# Antibody contacts on an ArsR-type helix-turn-helix protein

The target is a bacterial HTH arsR-type domain-containing protein.

Target sequence: MKAKLPTEVLDQIAERFRVLAEPTRLKILNVLLGGEHTVSELVEETGLNQANVSKHLGLLRSMNFVDRRKEGLYAYYSVSDPSVGTLCDIMCGRLEAHAEEQIALLGSSD

Starting antibody Fv, numbered sequentially along each chain (H: heavy, L: light; target residues take no prefix): VH: EVQLQESGPSLVKPSQTLSLTCSVTGVPVEKDEWNWIRKFPGNKFEYMGYITRFGKTSYNPSLKSRISFTRDTSKNQFYLKLNSVTTEDTATYYCAIRAGEIWGAGTTVTVSS VL: DVVMTQSPVSLPVSLGDQASISCRSSQSLVDSFGDNYLHWFLQKPGQSPKLLIYKASNRASGVPDRFSGSGSGTDFTFKISRVEAEDLGVYFCFQDFELPYTFGGGTKLEIK

The two are predicted to dock like this:
Amino acid sequence: MKAKLPTEVLDQIAERFRVLAEPTRLKILNVLLGGEHTVSELVEETGLNQANVSKHLGLLRSMNFVDRRKEGLYAYYSVSDPSVGTLCDIMCGRLEAHAEEQIALLGSSD
Amino acid sequence: EVQLQESGPSLVKPSQTLSLTCSVTGVPVEKDEWNWIRKFPGNKFEYMGYITRFGKTSYNPSLKSRISFTRDTSKNQFYLKLNSVTTEDTATYYCAIRAGEIWGAGTTVTVSS
Amino acid sequence: DVVMTQSPVSLPVSLGDQASISCRSSQSLVDSFGDNYLHWFLQKPGQSPKLLIYKASNRASGVPDRFSGSGSGTDFTFKISRVEAEDLGVYFCFQDFELPYTFGGGTKLEIK
């Protein structure tokens, strides 16, 4: 970053990263990147229990990573922050590039 | 408007498999979440489980080894199979959408020799 | 399992009376967004259950405003401001917060 950020902004950025730095929450976000889901659908797709899913959705909502709409008894959750998909693409791309580098190294040693 | 109707046998012998059908109109079965619920004599309800829009199922642990749900999108139906029934499975069986927003009419099943 | 304790078991009333039914859960039913996953159904004789109140306090479509629900967490109340003949039947609370979903034991609303 070319400009220095205030400490308060750095604290907020760090908290957003802390919320994302949980495999369970990443699993929920990965499912939601494929479309909106109810809590019961997230339970079945993630293998987590319903109270656990609801807790993690609350944490994700507190950082504005997910949103919900109500329809009768059910709430549908979706990714509301476009940066979630962008961050996933960046990180997956780096993991893939690293794996390709290892494969290329092994092939050249043949 | 969503409508549900249960069908199947009214009498099943002990140790047999109970098979029930829920016929759905008003919404494609693959576009929503569907439930089976039963009511025992004495006004006691038991939630049996659900099948999601994605075909994933979850069952009441008390029934887990005996129960399965399936669906047929071409007929717009979903199904209950309950294996190895006993007289304790005598109940009125209901299908429902989204944990009971709308219920079917119910079908009474007696398990008796 | 979440145990749902409903009281009274039987509630005799005169037409036009207020009726009040209590439902208690063994665990909190409120999610992190403040929604209570507690619903109220009525089953009239010979009929299937019908949803009256969802998420503790919301009336389902077509339900008269004499029906209301309140409460949060573990303690919930269902009220009828003026009982009519068509309100007679058995009322059930139901939680869909945690599997397996569970029902209260029912409250029979009947004429004195």
């Amino acid at each position: 970053m070319k400009a220095k950020l205030p400490t308060e902004v750095l604290d907020q950025i760090a908290e957003r990263f802390r919320v994302l730095a949980e495999p369970t929450r990443l699993k929920i976000l990965n499912v939601l990147l494929g479309g909106e889901h109810t809590v019961s659908e997230l339970v079945e797709e993630t293998g987590l229990n319903q109270a656990n899913v609801s807790k993690h959705l609350g944490l994700l909502r507190s950082m504005n990573f997910v949103d919900r709409r109500k329809e009768g008894l059910y709430a549908y959750y979706s990714v509301s922050d476009p940066s979630v998909g962008t961050l996933c693409d960046i990180m997956c791309g780096r993991l893939e590039a690293h794996a390709e580098e290892q494969i290329a190294l092994l092939g050249s040693s043949d | 408007e969503v409508q549900l109707q249960e069908s199947g046998p009214s009498l099943v012998k002990p140790s047999q498999t109970l098979s029930l059908t829920c016929s759905v109109t008003g919404v494609p079965v693959e576009k929503d979440e569907w439930n089976w619920i039963r009511k025992f004599p004495g006004n006691k309800f038991e939630y049996m489980g659900y099948i999601t829009r994605f075909g994933k199922t979850s069952y009441n642990p008390s029934l887990k080894s005996r129960i399965s749900f399936t669906r047929d999108t071409s007929k717009n139906q979903f199904y209950l199979k309950l294996n190895s029934v006993t007289t304790e499975d005598t109940a009125t069986y209901y299908c429902a959408i989204r944990a009971g927003e709308i219920w079917g009419a119910g079908t009474t099943v007696t398990v008796s020799s | 399992d979440v145990v749902m304790t409903q009281s009274p078991v039987s509630l005799p009333v005169s037409l036009g009376d207020q009726a009040s039914i209590s439902c208690r859960s063994s665990q909190s039913l409120v999610d992190s967004f403040g929604d209570n996953y507690l619903h109220w159904f009525l089953q009239k004789p010979g009929q299937s259950p019908k949803l009256l109140i969802y998420k503790a306090s919301n009336r389902a479509s077509g339900v008269p405003d004499r029906f209301s629900g309140s409460g949060s967490g573990t303690d919930f109340t269902f009220k009828i401001s003026r009982v009519e003949a068509e309100d007679l039947g058995v009322y059930f609370c139901f939680q869909d917060f945690e599997l397996p979903y569970t029902f209260g034991g029912g409250t029979k609303l009947e004429i004195k």

All structures and changes in binding described here are computed predictions, not measurements.

## The light chain at Arg61 and Leu73

The first mutant is L:Phe33Glu/L:Lys55Arg. L:Phe33, in CDR-L1, lies against Leu57, Gly58, Arg61, Arg68 and Tyr77, while L:Lys55, in CDR-L2, touches Leu73 and hydrogen-bonds to its backbone. The pair is predicted to strengthen binding and becomes the baseline, the design to beat. The glutamate forms a salt bridge with Arg61, and the arginine bonds to the Gly72 backbone, despite lying near positive Lys70. An acid plausibly suits the arginine-rich patch, though neither swap is tested alone.

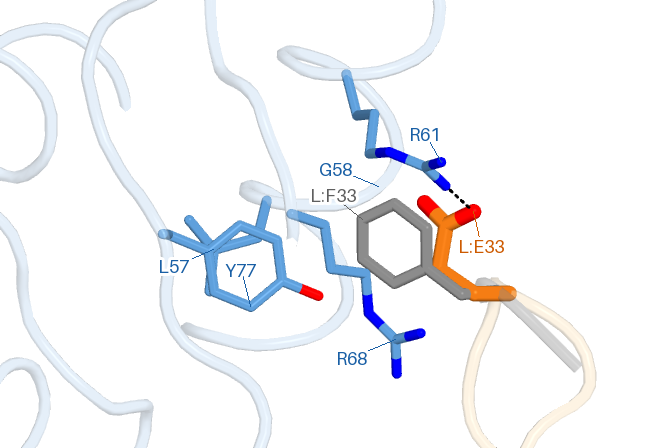
L:Phe33Glu with target Leu57, Gly58, Arg61, Arg68 and Tyr77; in the close-ups, old side chains are gray, new ones orange and target residues blue. In every panel, a dashed line is a polar contact in that particular model; the text counts only contacts that most of the models share.

## Around Glu44, Gln50 and Tyr74

H:Tyr50Ile replaces a CDR-H2 ring that rests on Ser40 and Glu44 and hydrogen-bonds to the latter. The mutant underperforms in silico and is dropped. Isoleucine only grazes Ser40 and Tyr74, probably lacking the ring's reach and flat surface.

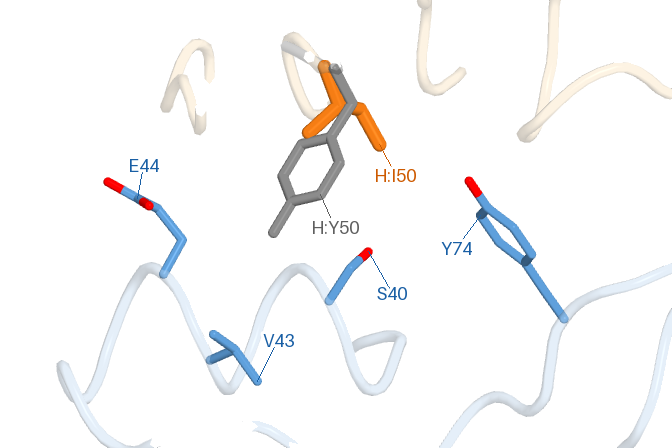
H:Tyr50Ile with target Ser40, Val43, Glu44 and Tyr74.

L:Asp96Glu lengthens a CDR-L3 residue whose backbone hydrogen-bonds to Gln50. The modelled interface deteriorates, so aspartate stays. Glutamate reaches Tyr74 but the Gln50 bond disappears, suggesting that the longer side chain disturbs the loop's placement.

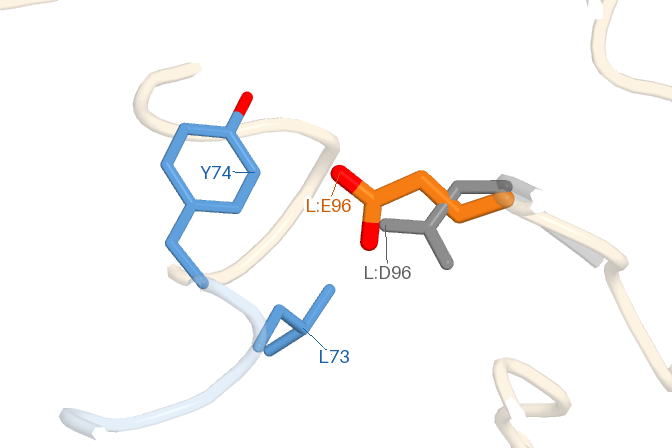
L:Asp96Glu with target Leu73 and Tyr74.

H:Lys31Arg/H:Arg98Lys/L:Arg55Lys exchanges one positive residue for another at each site. H:Lys31 has no stable contact, H:Arg98 leans on Tyr74, and L:Arg55 meets Lys70 and Gly72. The result is inferior by the score and is set aside. H:Arg31 remains unengaged, H:Lys98 still touches Tyr74, and L:Lys55 returns to Leu73, with positive Arg68 nearby. Arginine's flat tip may fit better at H:98 or L:55, but the effects cannot be separated.

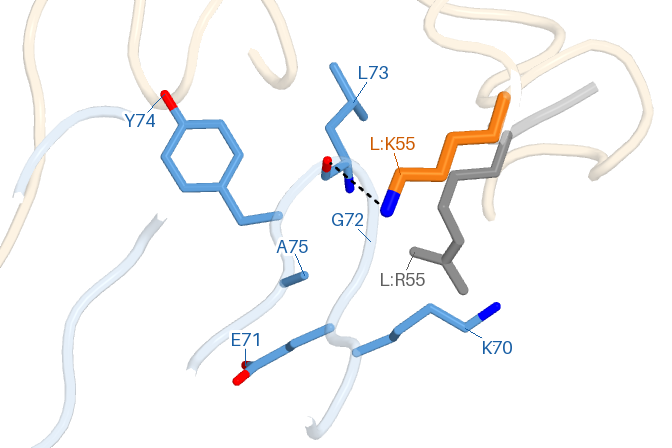
L:Arg55Lys with the target stretch from Lys70 to Ala75.

H:Tyr50Asp/H:Arg53Lys/L:Arg55Gln alters the ring on Ser40 and Glu44, the arginine beside Lys70, and H:Arg53, which pairs with Glu41 and bonds to the Glu36 backbone. It is predicted to weaken binding greatly and is discarded. No reliable bound structure emerges, so the new contacts are unknown. Repulsion between H:Asp50 and Glu44 is one possible cause.

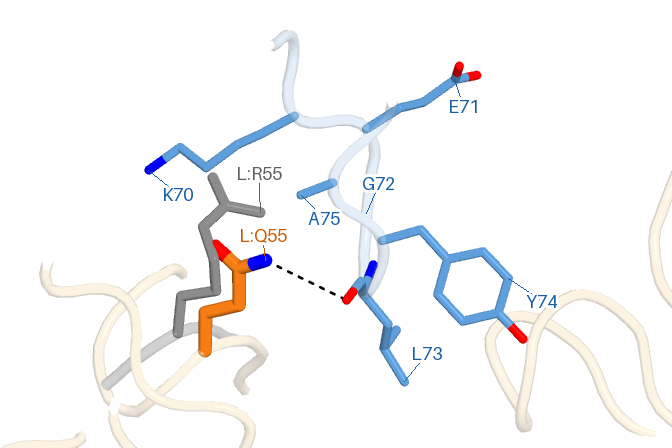
L:Arg55Gln with the target stretch from Lys70 to Ala75.

## The CDR3 loops

In H:Ala99Leu/L:Leu99Ala, the heavy-chain alanine starts out touching Tyr74 and bonding to it through the backbone, while the light-chain leucine just brushes Gln50. This mutant outperforms the baseline in silico and replaces it. H:Leu99 covers both Leu73 and Tyr74, L:Ala99 stays marginal, and L:Tyr101 hydrogen-bonds to Gln50. Extra nonpolar contact is a likely contributor, although the light-chain swap may also matter.

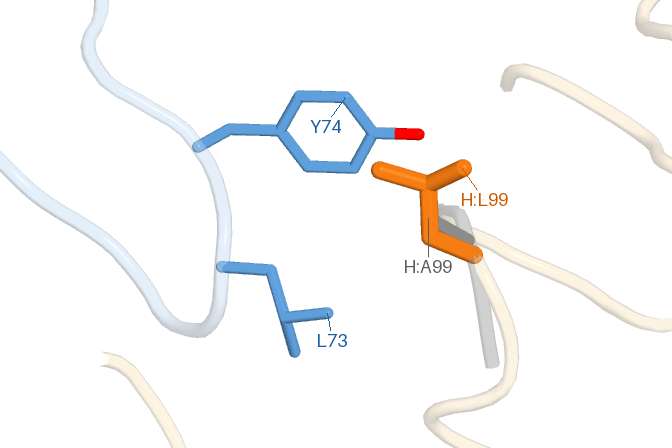
H:Ala99Leu with target Leu73 and Tyr74.

L:Glu98Pro changes a CDR-L3 residue that hardly reaches Gln50. It is predicted to boost binding and joins the baseline. Proline makes little contact either, but the surroundings shift: L:Ser32 hydrogen-bonds to Ser54, and L:Phe97 settles against Gln50, while it and L:Tyr101 lose their bonds to that residue. Proline may help indirectly by constraining the loop.

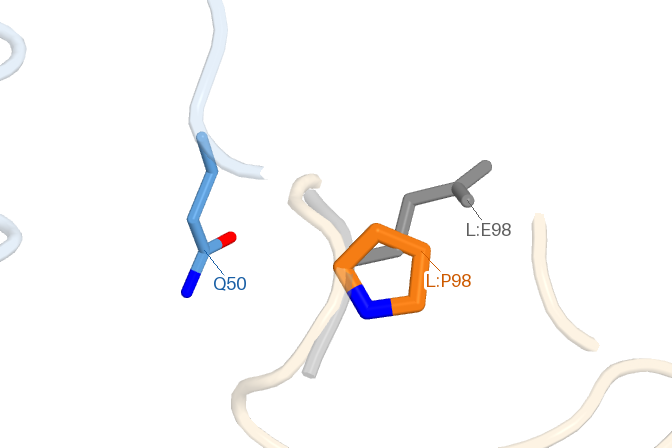
L:Glu98Pro with target Gln50.

## The rim near Ser40 and Glu44

H:Thr57Ala trims a CDR-H2 residue that only skims Glu44. The score is essentially unchanged, and threonine is kept. Alanine is equally peripheral, so this side chain seems to contribute little.

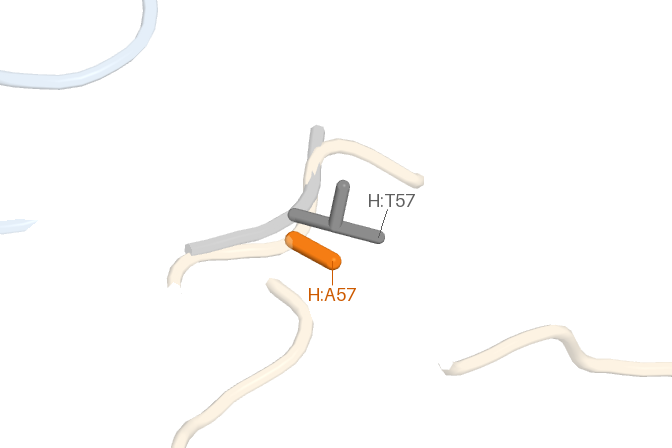
H:Thr57Ala, with no target residue close enough to draw.

L:Tyr101Asp replaces a CDR-L3 ring now in faint contact with Ser40 and Gln50. The modelled interface deteriorates sharply, and the swap is rejected. Aspartate finds no lasting partner. Such slight contacts do not explain the loss; the ring may support the surrounding antibody loops.

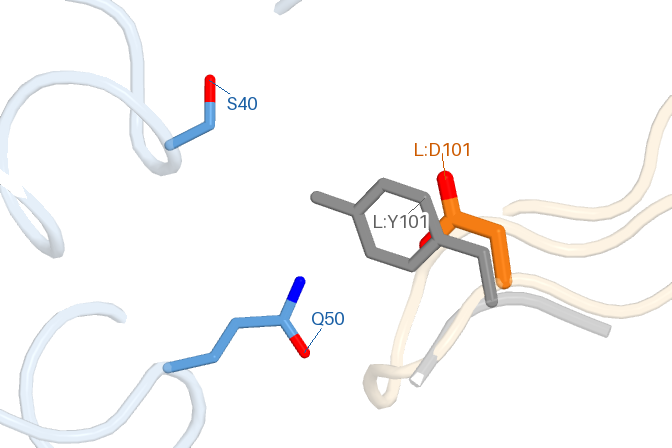
L:Tyr101Asp with target Ser40 and Gln50.

H:Tyr50Phe removes the hydroxyl from the ring that bonds to Glu44. Predicted binding is about the same, and the baseline stands. Phenylalanine still covers Ser40 and Glu44 without the hydrogen bond. Alongside the isoleucine result, this suggests that the ring matters more than its hydroxyl.

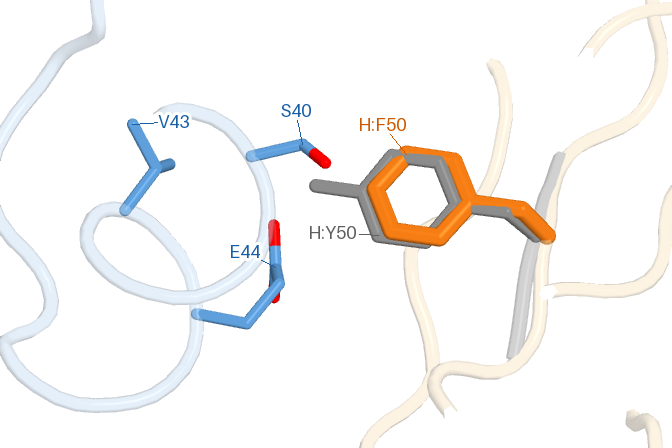
H:Tyr50Phe with target Ser40, Val43 and Glu44.

H:Ser58Tyr enlarges a CDR-H2 serine that hydrogen-bonds to Glu44 in the current baseline. The modelled interface holds roughly level, and serine stays. Tyrosine loses the bond and scarcely meets Glu44, so that bond too appears dispensable.

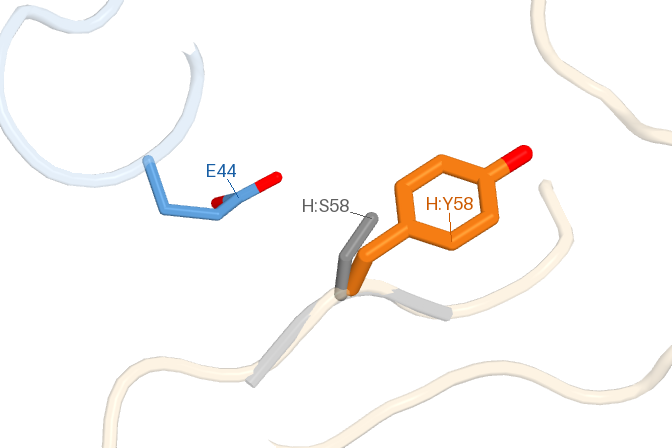
H:Ser58Tyr with target Glu44.

L:Pro98Leu/L:Tyr101Leu changes residues that both lightly touch Gln50, with the tyrosine also near Ser40. The pair is far inferior by the score and goes no further. L:Leu98 remains marginal, L:Leu101 has no steady contact, and H:Leu99 slips off Leu73. Losing the ring again accompanies a large drop, though losing proline could contribute.

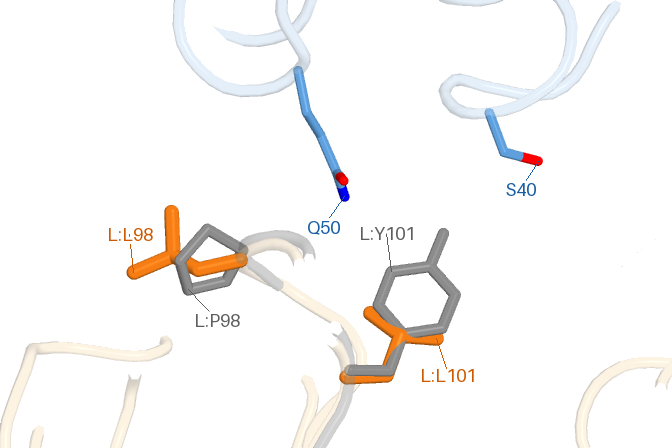
L:Pro98Leu/L:Tyr101Leu with target Ser40 and Gln50.

## Tyr74 and the charged patches

H:Arg98His/L:Asp35Glu alters the CDR-H3 arginine on Tyr74 and the CDR-L1 aspartate that forms salt bridges with Arg68 and Lys70. It is predicted to diminish binding and is not kept. Histidine still touches Tyr74, but L:Glu35 pairs only with Lys70, and H:Leu99 loses Leu73. The shorter acid may fit better between the positive residues, though histidine could be responsible instead.

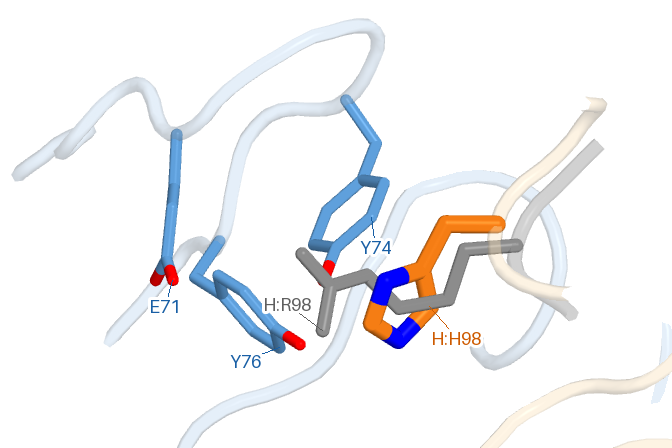
H:Arg98His with target Glu71, Tyr74 and Tyr76.

H:Tyr50Trp/H:Arg53Ser/L:Glu33Val changes the ring on Ser40 and Glu44, along with the salt-bridge partners of Glu41 and Arg61. It underperforms badly in silico and is discarded. The complex cannot be modelled with confidence. Removing complementary charges at both sites is a plausible cause, and tryptophan's own effect remains unknown.

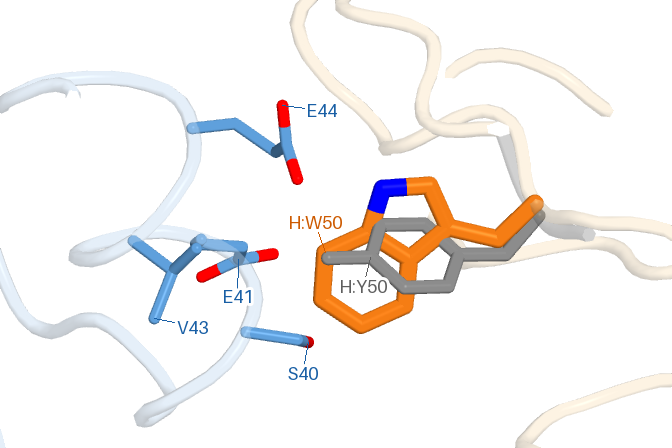
H:Tyr50Trp laid onto the baseline's pose, with target Ser40, Glu41, Val43 and Glu44.

H:Arg98Leu/H:Leu99Gly/L:Glu33Asp involves the arginine on Tyr74, the leucine on Leu73 and Tyr74, and the glutamate against Arg61 and Arg68. Binding is predicted to weaken substantially, so the baseline remains. H:Leu98 keeps Tyr74 and L:Asp33 pairs with both arginines, but H:Gly99 makes only glancing contact and H:Glu101 leaves Leu73. Lost packing around this target loop is a reasonable suspect, without being isolated.

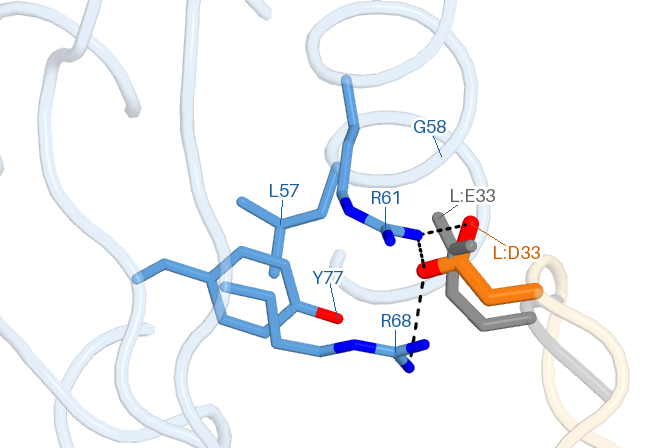
L:Glu33Asp with target Leu57, Gly58, Arg61, Arg68 and Tyr77.

## CDR-L1 at Ser54 and Arg68

L:Asp31Asn/L:Ser32Ala/L:Tyr37His replaces an aspartate paired with Arg68, a serine hydrogen-bonded to Ser54, and a tyrosine bonded to Arg68. The modelled interface improves, and the mutant becomes the baseline. L:Asn31 just brushes Ser54, L:Ala32 rests on Lys55, and L:His37 has no stable contact. Meanwhile, L:Glu33 gains contact with Gly58 and a hydrogen bond to Tyr77. A better seat for that glutamate may outweigh the lost polar bonds, but no single swap can take the credit.

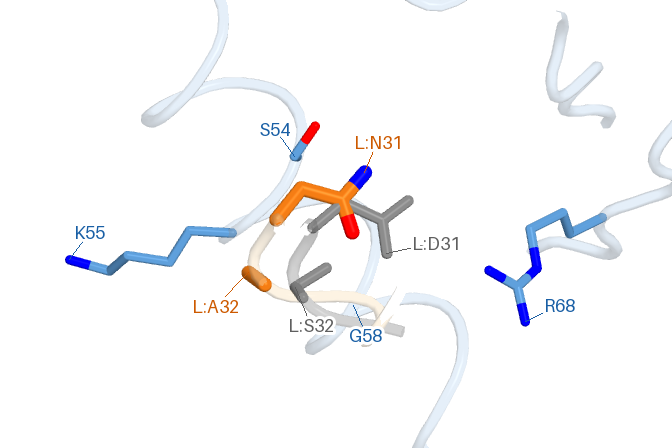
L:Ser32Ala and L:Asp31Asn with target Ser54, Lys55, Gly58 and Arg68.

## The heavy chain beside Tyr74

H:Leu99Tyr puts a ring in place of the leucine spanning Leu73 and Tyr74. The mutant is inferior by the score, and leucine stays. Tyrosine retains only Tyr74, while H:Glu33 ends up near the like-charged Glu41. Leucine's branched shape apparently fits here better than a larger, flat ring.

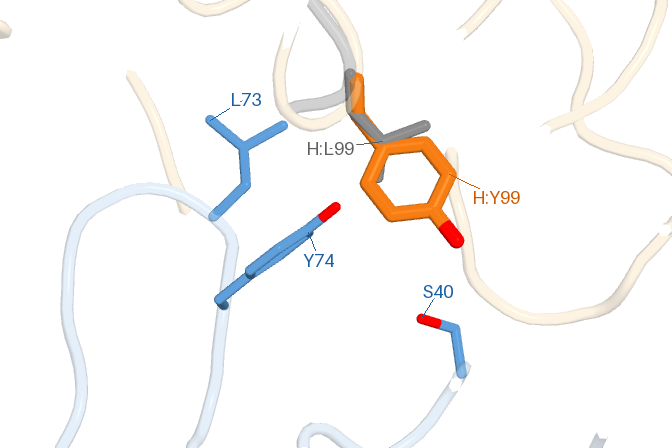
H:Leu99Tyr with target Ser40, Leu73 and Tyr74.

H:Glu33Tyr/L:Asp96Ser changes the CDR-H1 glutamate that hydrogen-bonds to Ser40 and Tyr74, and the aspartate whose backbone bonds to Gln50. It is predicted to diminish binding steeply and is rejected. L:Ser96 preserves the backbone bond. H:Tyr33 spreads over Thr38, Ser40, Glu41 and Tyr74, bonding to Thr38 and Glu41, but the original hydrogen bonds vanish and H:Leu99 loses Leu73. The ring may crowd the site, although the serine could also be costly.

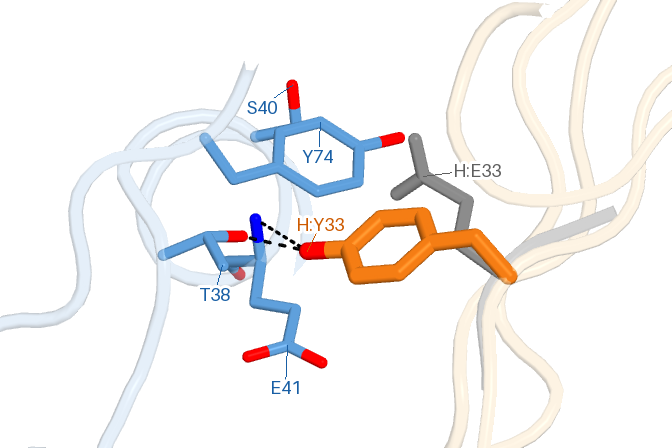
H:Glu33Tyr with target Thr38, Ser40, Glu41 and Tyr74.

## What the target wants

The best design carries H:Ala99Leu and L:Asp31Asn/L:Ser32Ala/L:Phe33Glu/L:Tyr37His/L:Lys55Arg/L:Glu98Pro/L:Leu99Ala. It is far superior to the start by the score, and its interface is modelled with confidence.

Final sequence: VH: EVQLQESGPSLVKPSQTLSLTCSVTGVPVEKDEWNWIRKFPGNKFEYMGYITRFGKTSYNPSLKSRISFTRDTSKNQFYLKLNSVTTEDTATYYCAIRLGEIWGAGTTVTVSS VL: DVVMTQSPVSLPVSLGDQASISCRSSQSLVNAEGDNHLHWFLQKPGQSPKLLIYRASNRASGVPDRFSGSGSGTDFTFKISRVEAEDLGVYFCFQDFPAPYTFGGGTKLEIK

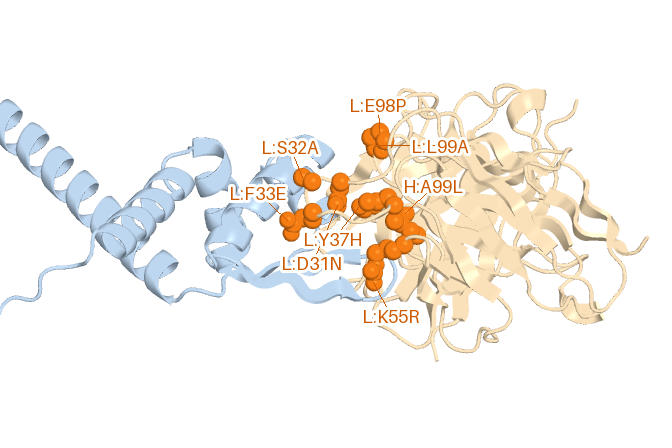
The whole final complex, with the target pale blue, the binder pale orange and side chains that differ from the start as orange spheres.

The predictions favor matching charge to each side of the site. L:Glu33 and L:Asp35 face Arg61, Arg68 and Lys70, while H:Arg53 and H:Lys56 pair with Glu41 and Glu45. L:Arg55, bonded to the Gly72 backbone, is tolerated despite its positive neighbor. Support for these choices comes from combined swaps or modelled contacts alone.

At Leu73 and Tyr74, the models favor a medium-sized nonpolar side chain at H:99, with H:Arg98 alongside and H:Glu33 bonding to Ser40 and Tyr74. They also favor tyrosine or phenylalanine at H:50 over Ser40 and Glu44. Near Gln50, the preferred CDR-L3 has aspartate at L:96, proline at L:98 and tyrosine at L:101, even though the last two make little direct contact. H:57 and H:58 appear more forgiving.

The predictions argue against removing the rings at H:50 or L:101, lengthening L:Asp96, enlarging H:Leu99 to tyrosine, or stripping several complementary charges at once. Extra hydrogen bonds are a poor guide by themselves, since the favored designs give up several while keeping the charge pairing on both sides and close packing on Leu73 and Tyr74.